Fitting a nanobody to a MoaD/ThiS family protein

How do you grip a surface where greasy side chains lie among charged ones? Covering the nonpolar groups is favorable, but covering a charge costs it its water unless a partner is supplied. That is the problem posed by this largely helical site on a MoaD/ThiS family protein from Eubacteriales.

The target: MITVKYIGLYSDLAGITEEKLEIPAEGTTARQLAIELCERFGPEFEHVVFESNRSGWSCAMFINGRAASMKSPIQDGNVITITYQLEGGD

The starting nanobody: QVQLVESGGGLVQPGGSLRLSCAASRSVDYFVYTGWYRQAPGKERESVASHKVMHPPEYADSVKGRFTISRDNAKNTVYLQMNSLKPEDTAVYYCTTRVLGEREDSWGQGTQVTVSS

Here is the predicted structure of the unmutated complex.
């Protein structure tokens, strides 16, 4: 099981602030998780998760507090946070 | 729209093996679902193997332990490895997928598999 937390707009579009999900025994990746969530929550969620040409994230994804890339591994027990890209913080 | 082209079908003896290939015209990295279906003459199309992102592969009871779905992302290709083939496996085999953001599944043209002595 993993825990997925949705911040702000992502929570509004998902209709939930936090959930637990099962993952394959061998693990998954950040991209695969994002695809699963976009299928569940629909095109408005997808629009704020992926850039329109799929060149990168429109969101920020954190795995146990560390920023994730598309290929970042996700393992059982991880805590995933989906939020706005981290820009500006002075 | 992704285009899918199956290959690797043919005539094989009972107990033999075949590997079907399904070449995709676009990257398979954003496939939500990949599946293989088959249709024998006079029968309805049935699911043989499927693989949803973040889920283990699923197989029809009639092929469990004999067939394996896989993919090679570098080659944009999905495979169906078919072992211990039986005459009952004779059918046209289709690959299918849905790409994230598309409303409809994409289907290949099919490839004939004939298992006969």
């Amino acid at each position: 099981m993993i825990t997925v937390k949705y911040i702000g707009l992502y929570s509004d579009l998902a209709g939930i602030t936090e959930e637990k999900l099962e993952i394959p025994a061998e693990g998954t990746t950040a991209r695969q998780l994002a695809i699963e969530l976009c299928e569940r929550f629909g095109p408005e969620f997808e629009h704020v998760v992926f850039e329109s040409n799929r060149s990168g994230w429109s969101c920020a994804m954190f795995i146990n507090g560390r920023a994730a890339s598309m290929k970042s591994p996700i393992q059982d027990g991880n805590v995933i946070t989906i939020t706005y890209q981290l820009e500006g913080g002075d | 729209q992704v285009q899918l082209v199956e290959s690797g079908g043919g005539l094989v003896q009972p107990g033999g093996s075949l590997r079907l290939s399904c070449a995709a015209s676009r990257s398979v990295d954003y496939f939500v679902y990949t599946g293989w279906y088959r249709q024998a003459p006079g029968k309805e199309r049935e699911s043989v193997a499927s693989h949803k992102v973040m889920h283990p592969p699923e197989y029809a009871d009639s092929v469990k332990g004999r067939f394996t779905i896989s993919r090679d992302n570098a080659k944009n290709t999905v495979y169906l490895q078919m072992n211990s083939l039986k005459p009952e496996d004779t059918a046209v085999y289709y690959c299918t997928t849905r790409v994230l953001g598309e409303r409809e599944d994409s289907w290949g043209q099919g490839t004939q598999v004939t298992v006969s002595s």

Every structure and binding effect here is computed, and none is measured. Numbering is sequential along each chain, with no antibody scheme, and all swaps are in the binder.

At the start, the binder's CDR1 loop reaches target R31, CDR2 lies against the helix carrying target E36, and CDR3 meets target E39 and the neighborhood of F50. This design is the current lead until a variant beats it.

What would you expect from D29L with Y30R? Prediction: much weaker binding. Binder D29 and Y30 both touch target R31, and Y30 also lies against I35, F50 and R54. The variant finds no reliable pose. Removing an acid and adding a base beside two target arginines plausibly creates repulsion.

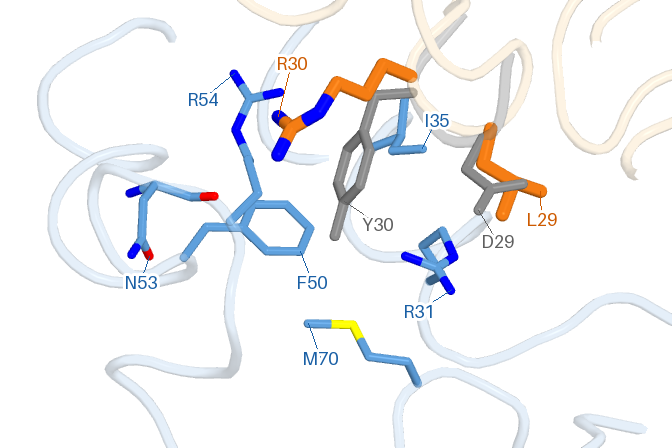
D29L and Y30R overlaid on the lead's pose near target R31, I35, F50 and R54, with old side chains gray, new ones orange and target residues blue. Throughout, dashed lines are the polar contacts of just the one model drawn; the discussion ignores those that don't recur across predictions.

Is R98G an improvement? Prediction: no, a large step backward, with no dependable pose. Binder R98 forms a salt bridge with target E39, which glycine cannot do. That pairing probably anchors CDR3, though glycine may also loosen the loop.

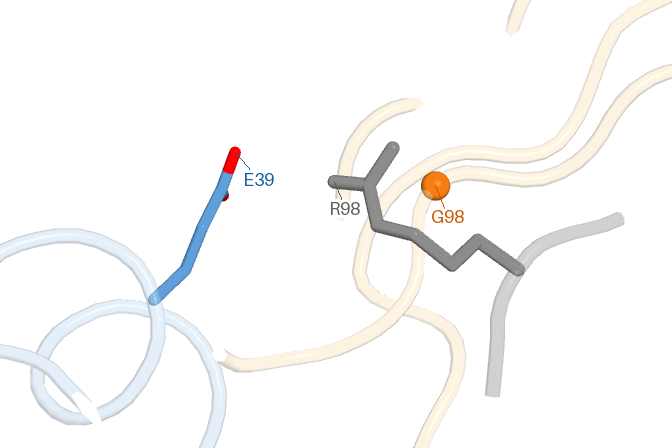
R98G beside target E39.

Would K52R with R98K bind more weakly or more strongly? Prediction: more strongly, and this becomes the current lead. Binder K98 keeps the bridge to target E39. Binder K52 had no steady contact, but the longer arginine pairs with target E36, while binder M54 gains target I23 and T28. The added bridge is the likeliest cause, though the swaps come together.

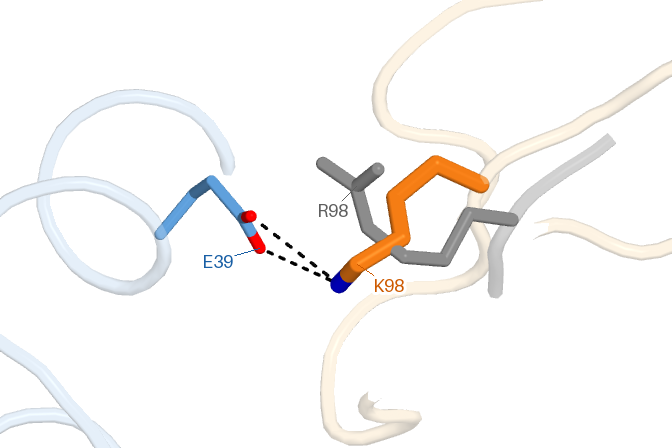
R98K beside target E39.

Suppose we introduce L100F and G101V: what happens? Prediction: binding falls sharply. Binder L100 nestles among target I35, C38, E39, E46, F50 and R54, with a backbone hydrogen bond to R54, and binder G101 grazes E46 and R54. No convincing pose remains, perhaps because either larger side chain crowds this spot.

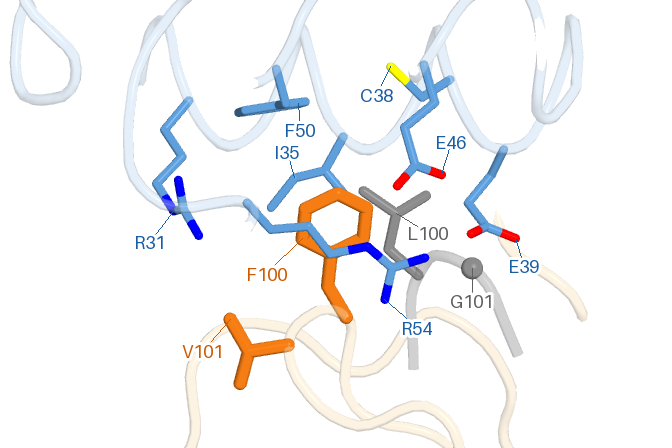
L100F and G101V near target I35, C38, E46, F50 and R54.

Are Y30H, M54H and H55I likely to strengthen binding? Prediction: no, they weaken it greatly, leaving the pose uncertain. Binder Y30 covers target I35 and F50, and M54 spreads over target I23, T28, Q32, L33 and E36. Polar histidine may serve both patches poorly. Binder H55 has little contact to lose.

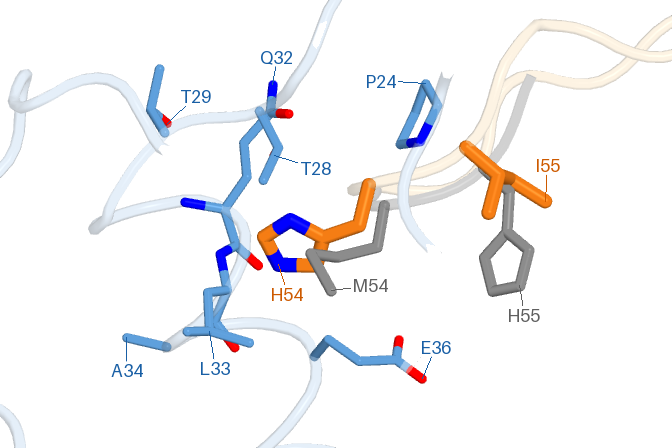
M54H and H55I overlaid on the lead's pose near target P24, Q32, L33 and E36.

True or false: R52K with M54L makes a weaker binder. Prediction: true, much weaker. Binder K52 only brushes target E36, so the bridge is gone. L54 keeps most of methionine's contacts but misses target I23, and binder L100 loses target E39. Keeping the charge and the greasiness seems insufficient without the reach.

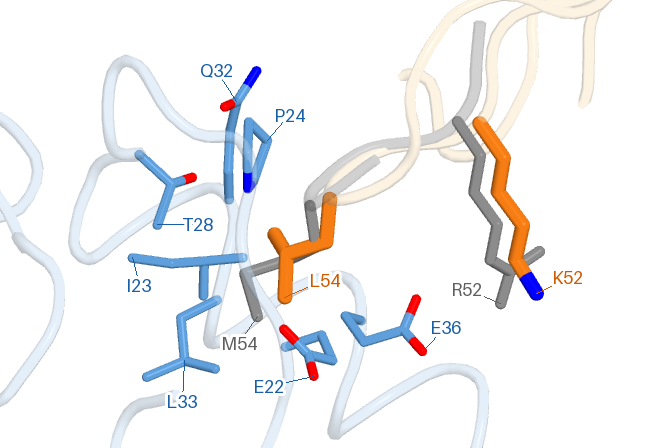
R52K and M54L near target I23, Q32, L33 and E36.

What would you expect from D29Y, R52H and L100R? Prediction: far weaker binding, with no settled pose. The acid beside target R31 goes, the bridge to target E36 loses its arginine, and a charge replaces the leucine against target I35 and F50. Any of these could be responsible.

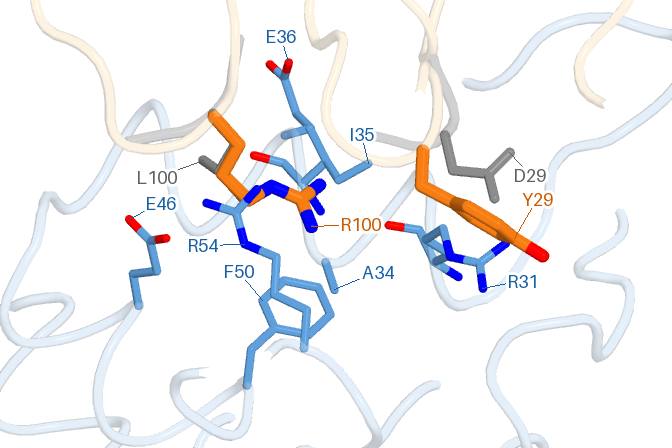
D29Y and L100R overlaid on the lead's pose near target R31, I35 and F50.

Is D29Y alone an improvement? Prediction: no, it is far worse, and again no pose is dependable. Binder D29 merely rests against target R31, yet this one swap is enough. Presumably the negative charge matters there, or the ring is too bulky.

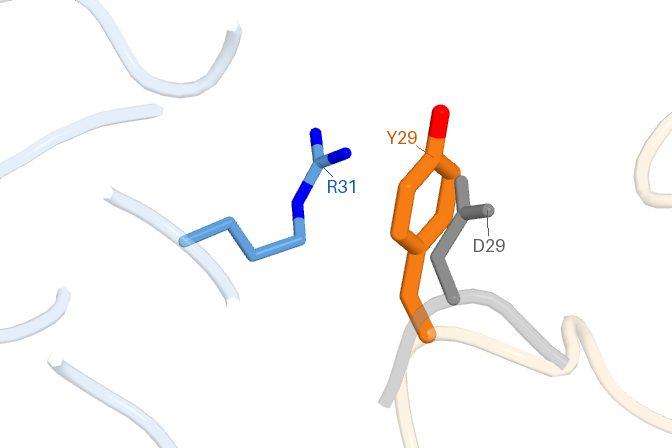
D29Y overlaid on the lead's pose beside target R31.

Would D29E, Y30F and V99Y together bind more weakly or more strongly? Prediction: more strongly, so all three enter the current lead. Binder E29, one carbon longer than aspartate, now forms a salt bridge with target R31. F30 retains the tyrosine's packing, suggesting the hydroxyl is dispensable. Y99 just grazes target R54, and binder L100 loses target E39. The bridge is an appealing explanation, but it is not isolated.

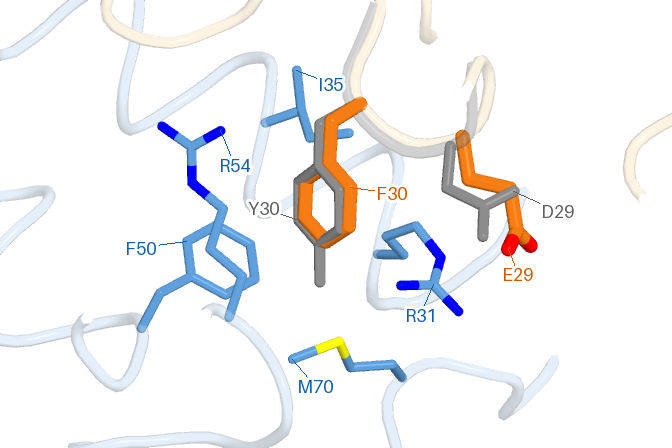
D29E and Y30F near target R31, I35, F50 and R54.

What happens if we introduce E29W, F30K and K98I? Prediction: binding drops steeply, and no reliable pose emerges. The bridges to target R31 and E39 both lose their binder partners, and lysine replaces the ring against target I35 and F50. The combined losses probably leave too little grip.

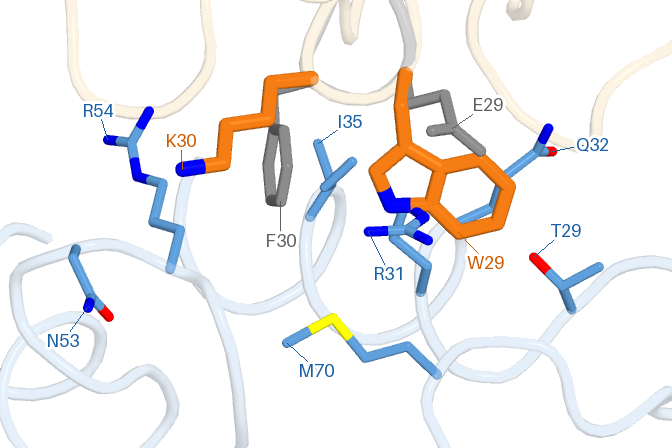
E29W and F30K overlaid on the lead's pose near target R31, I35 and R54.

Is P56Y likely to strengthen binding? Prediction: yes, and it joins the current lead. Binder P56 hardly reaches target P24, whereas tyrosine lies against it and hydrogen-bonds to the backbone of target A25. Binder L100 also regains target E39. Aromatic rings pack well on proline, so this swap seems to extend the interface onto a target loop.

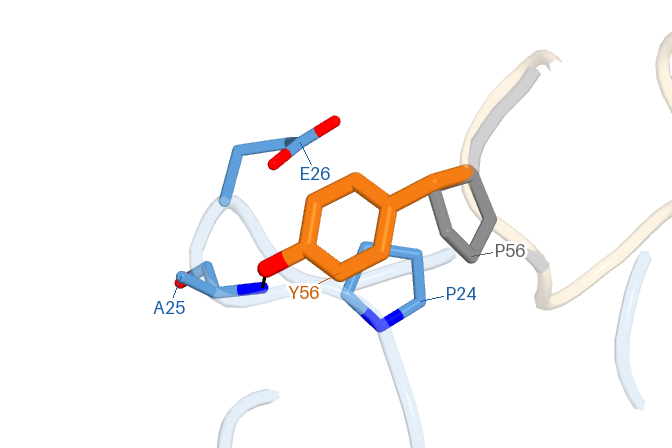
P56Y beside target P24, A25 and E26.

True or false: E29Y, R52V and L100Y make a weaker binder. Prediction: true, by a wide margin, with no trustworthy pose. Neither tyrosine nor valine can keep the bridges to target R31 and E36, and the ring at binder position 100 may not fit where leucine does.

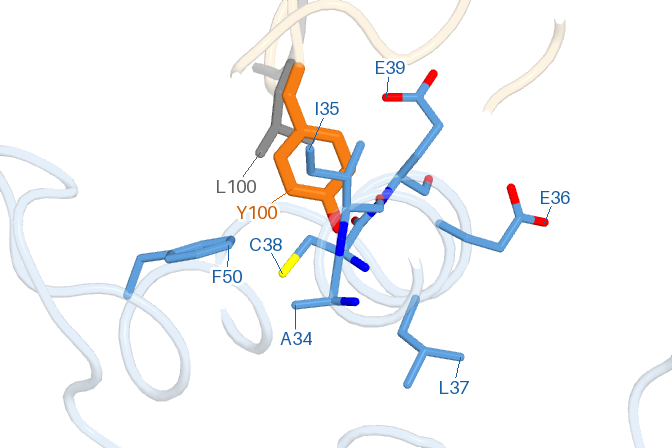
L100Y overlaid on the lead's pose near target I35, C38, E39 and F50.

What would you expect from F30R, Y99L and L100F? Prediction: much weaker binding, with the pose unresolved. Binder F30 and L100 both lie against target I35, F50 and R54, so that shared patch receives a charge and a bulkier side chain at once. This seems more telling than losing Y99's light touch on target R54.

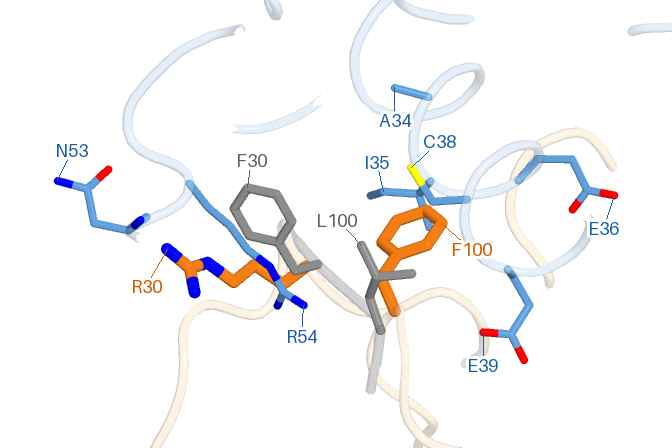
F30R and L100F overlaid on the lead's pose near target I35, C38 and R54.

Is Y33R with H55R an improvement? Prediction: no, it is on par, and the current lead stays. Binder position 33 has no steady contact either way. Binder H55 brushes target P24, and arginine adds only glancing contact with target E22 and E36, forming no bridge.

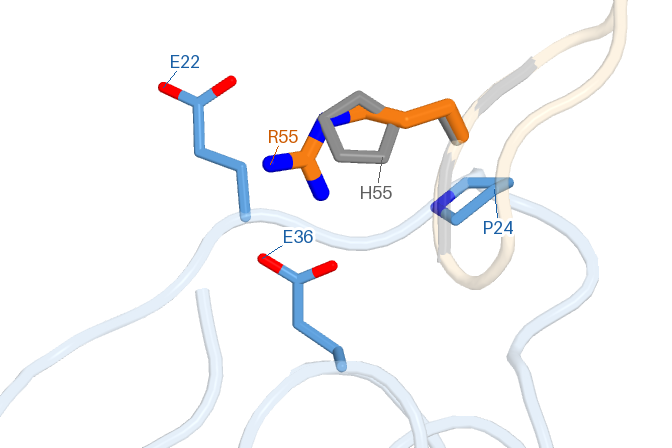
H55R near target E22, P24 and E36.

Would E29N, T34A and Y56P bind more weakly or more strongly? Prediction: far more weakly, without a reliable pose. Neutral asparagine cannot form the bridge to target R31, and proline gives up tyrosine's hold on target P24 and A25. Earlier leads docked with that proline, so suspicion falls on E29N, or on an indirect effect of changing binder T34, which has no steady target contact.

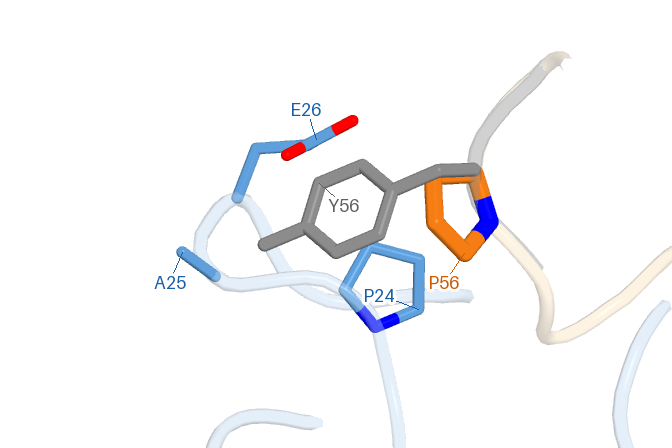
Y56P overlaid on the lead's pose beside target P24, A25 and E26.

Suppose we introduce H55R alone: what happens? Prediction: binding stays about level, so it is not kept. The arginine skims target P24, as histidine does, and also E36. A nearby opposite charge apparently earns little without a proper pairing.

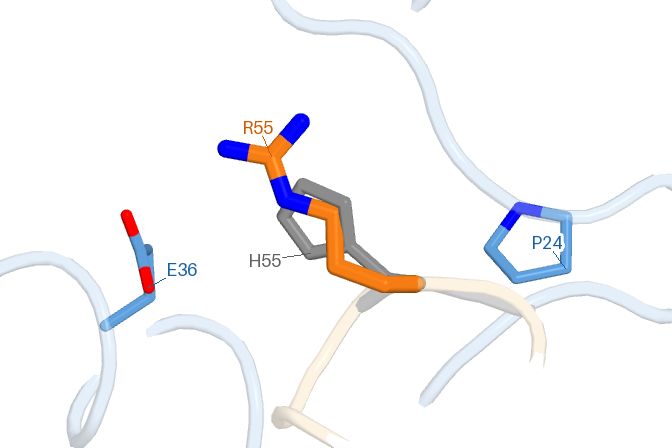
H55R near target P24 and E36.

Is H55R with E102D likely to strengthen binding? Prediction: no, it is probably neutral, and neither swap is kept. Binder R55 only grazes target P24, and neither acid at binder position 102 holds a steady contact, so the interface changes little.

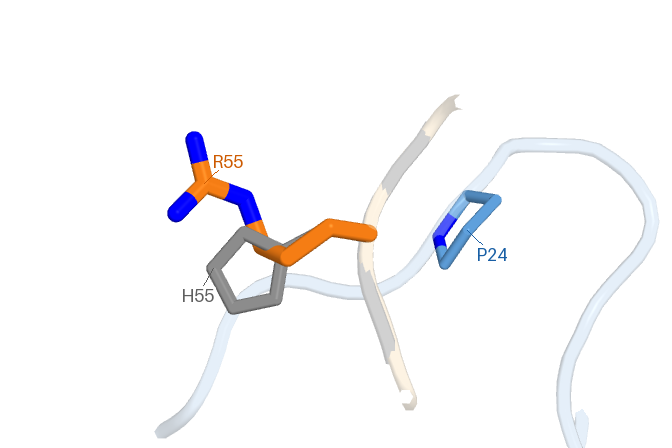
H55R beside target P24.

True or false: R52K alone makes a weaker binder. Prediction: true. Lysine loses the bridge to target E36, and binder L100 slips from target C38 and E39. Arginine's reach and broad charged tip seem to matter. The drop is smaller than with M54L included, hinting that methionine contributes too, although the lead has changed since then.

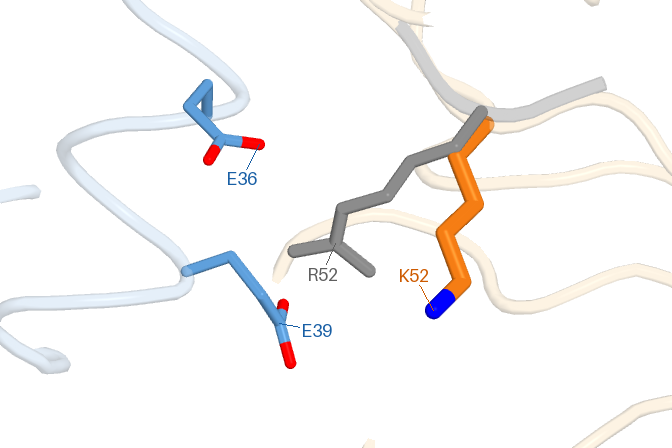
R52K near target E36 and E39.

What would you expect from R52Y with L100K? Prediction: much weaker binding, with no convincing pose. Tyrosine cannot form the salt bridge to target E36, and lysine brings a charge to leucine's place against target I35, C38 and F50. Both are plausible costs.

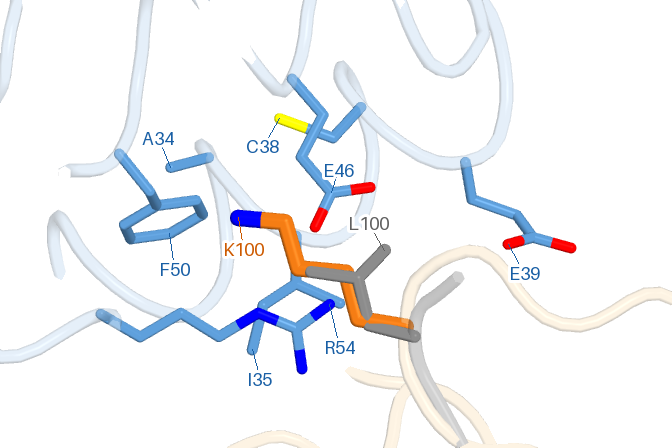
L100K overlaid on the lead's pose near target I35, C38, F50 and R54.

The best design overall carries D29E, Y30F, K52R, P56Y, R98K and V99Y. Its modelled interface is confident, and it is predicted to bind far better than the start.

Its sequence: QVQLVESGGGLVQPGGSLRLSCAASRSVEFFVYTGWYRQAPGKERESVASHRVMHYPEYADSVKGRFTISRDNAKNTVYLQMNSLKPEDTAVYYCTTKYLGEREDSWGQGTQVTVSS

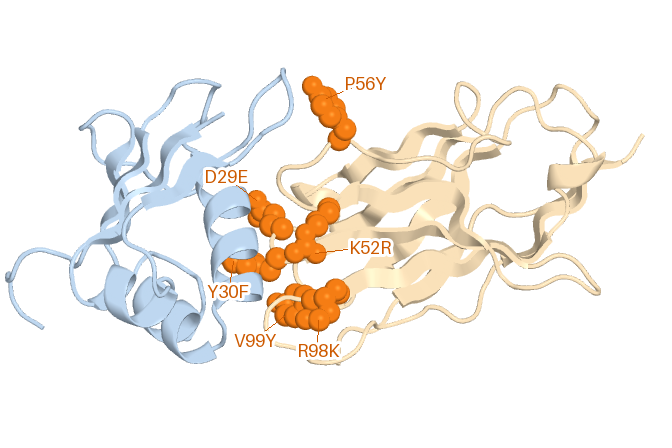
The final complex, with the target pale blue, the binder pale orange and side chains that differ from the start as orange spheres.

So what does this target want? The predictions favor three salt bridges: glutamate at binder position 29 for target R31, arginine at 52 for target E36, and lysine or arginine at 98 for target E39. Among these, they favor nonpolar packing, with binder F30 and L100 on target I35 and F50, V32 and V53 against the helix, and M54 by target L33. At the edge, they favor tyrosine at binder position 56 for target P24 and A25.

They argue against removing those charges or shortening binder R52 to lysine. Charges at binder positions 30 and 100, or a ring at 100, also look unfavorable, although those swaps always came with others. The swaps H55R, Y33R and E102D make little predicted difference.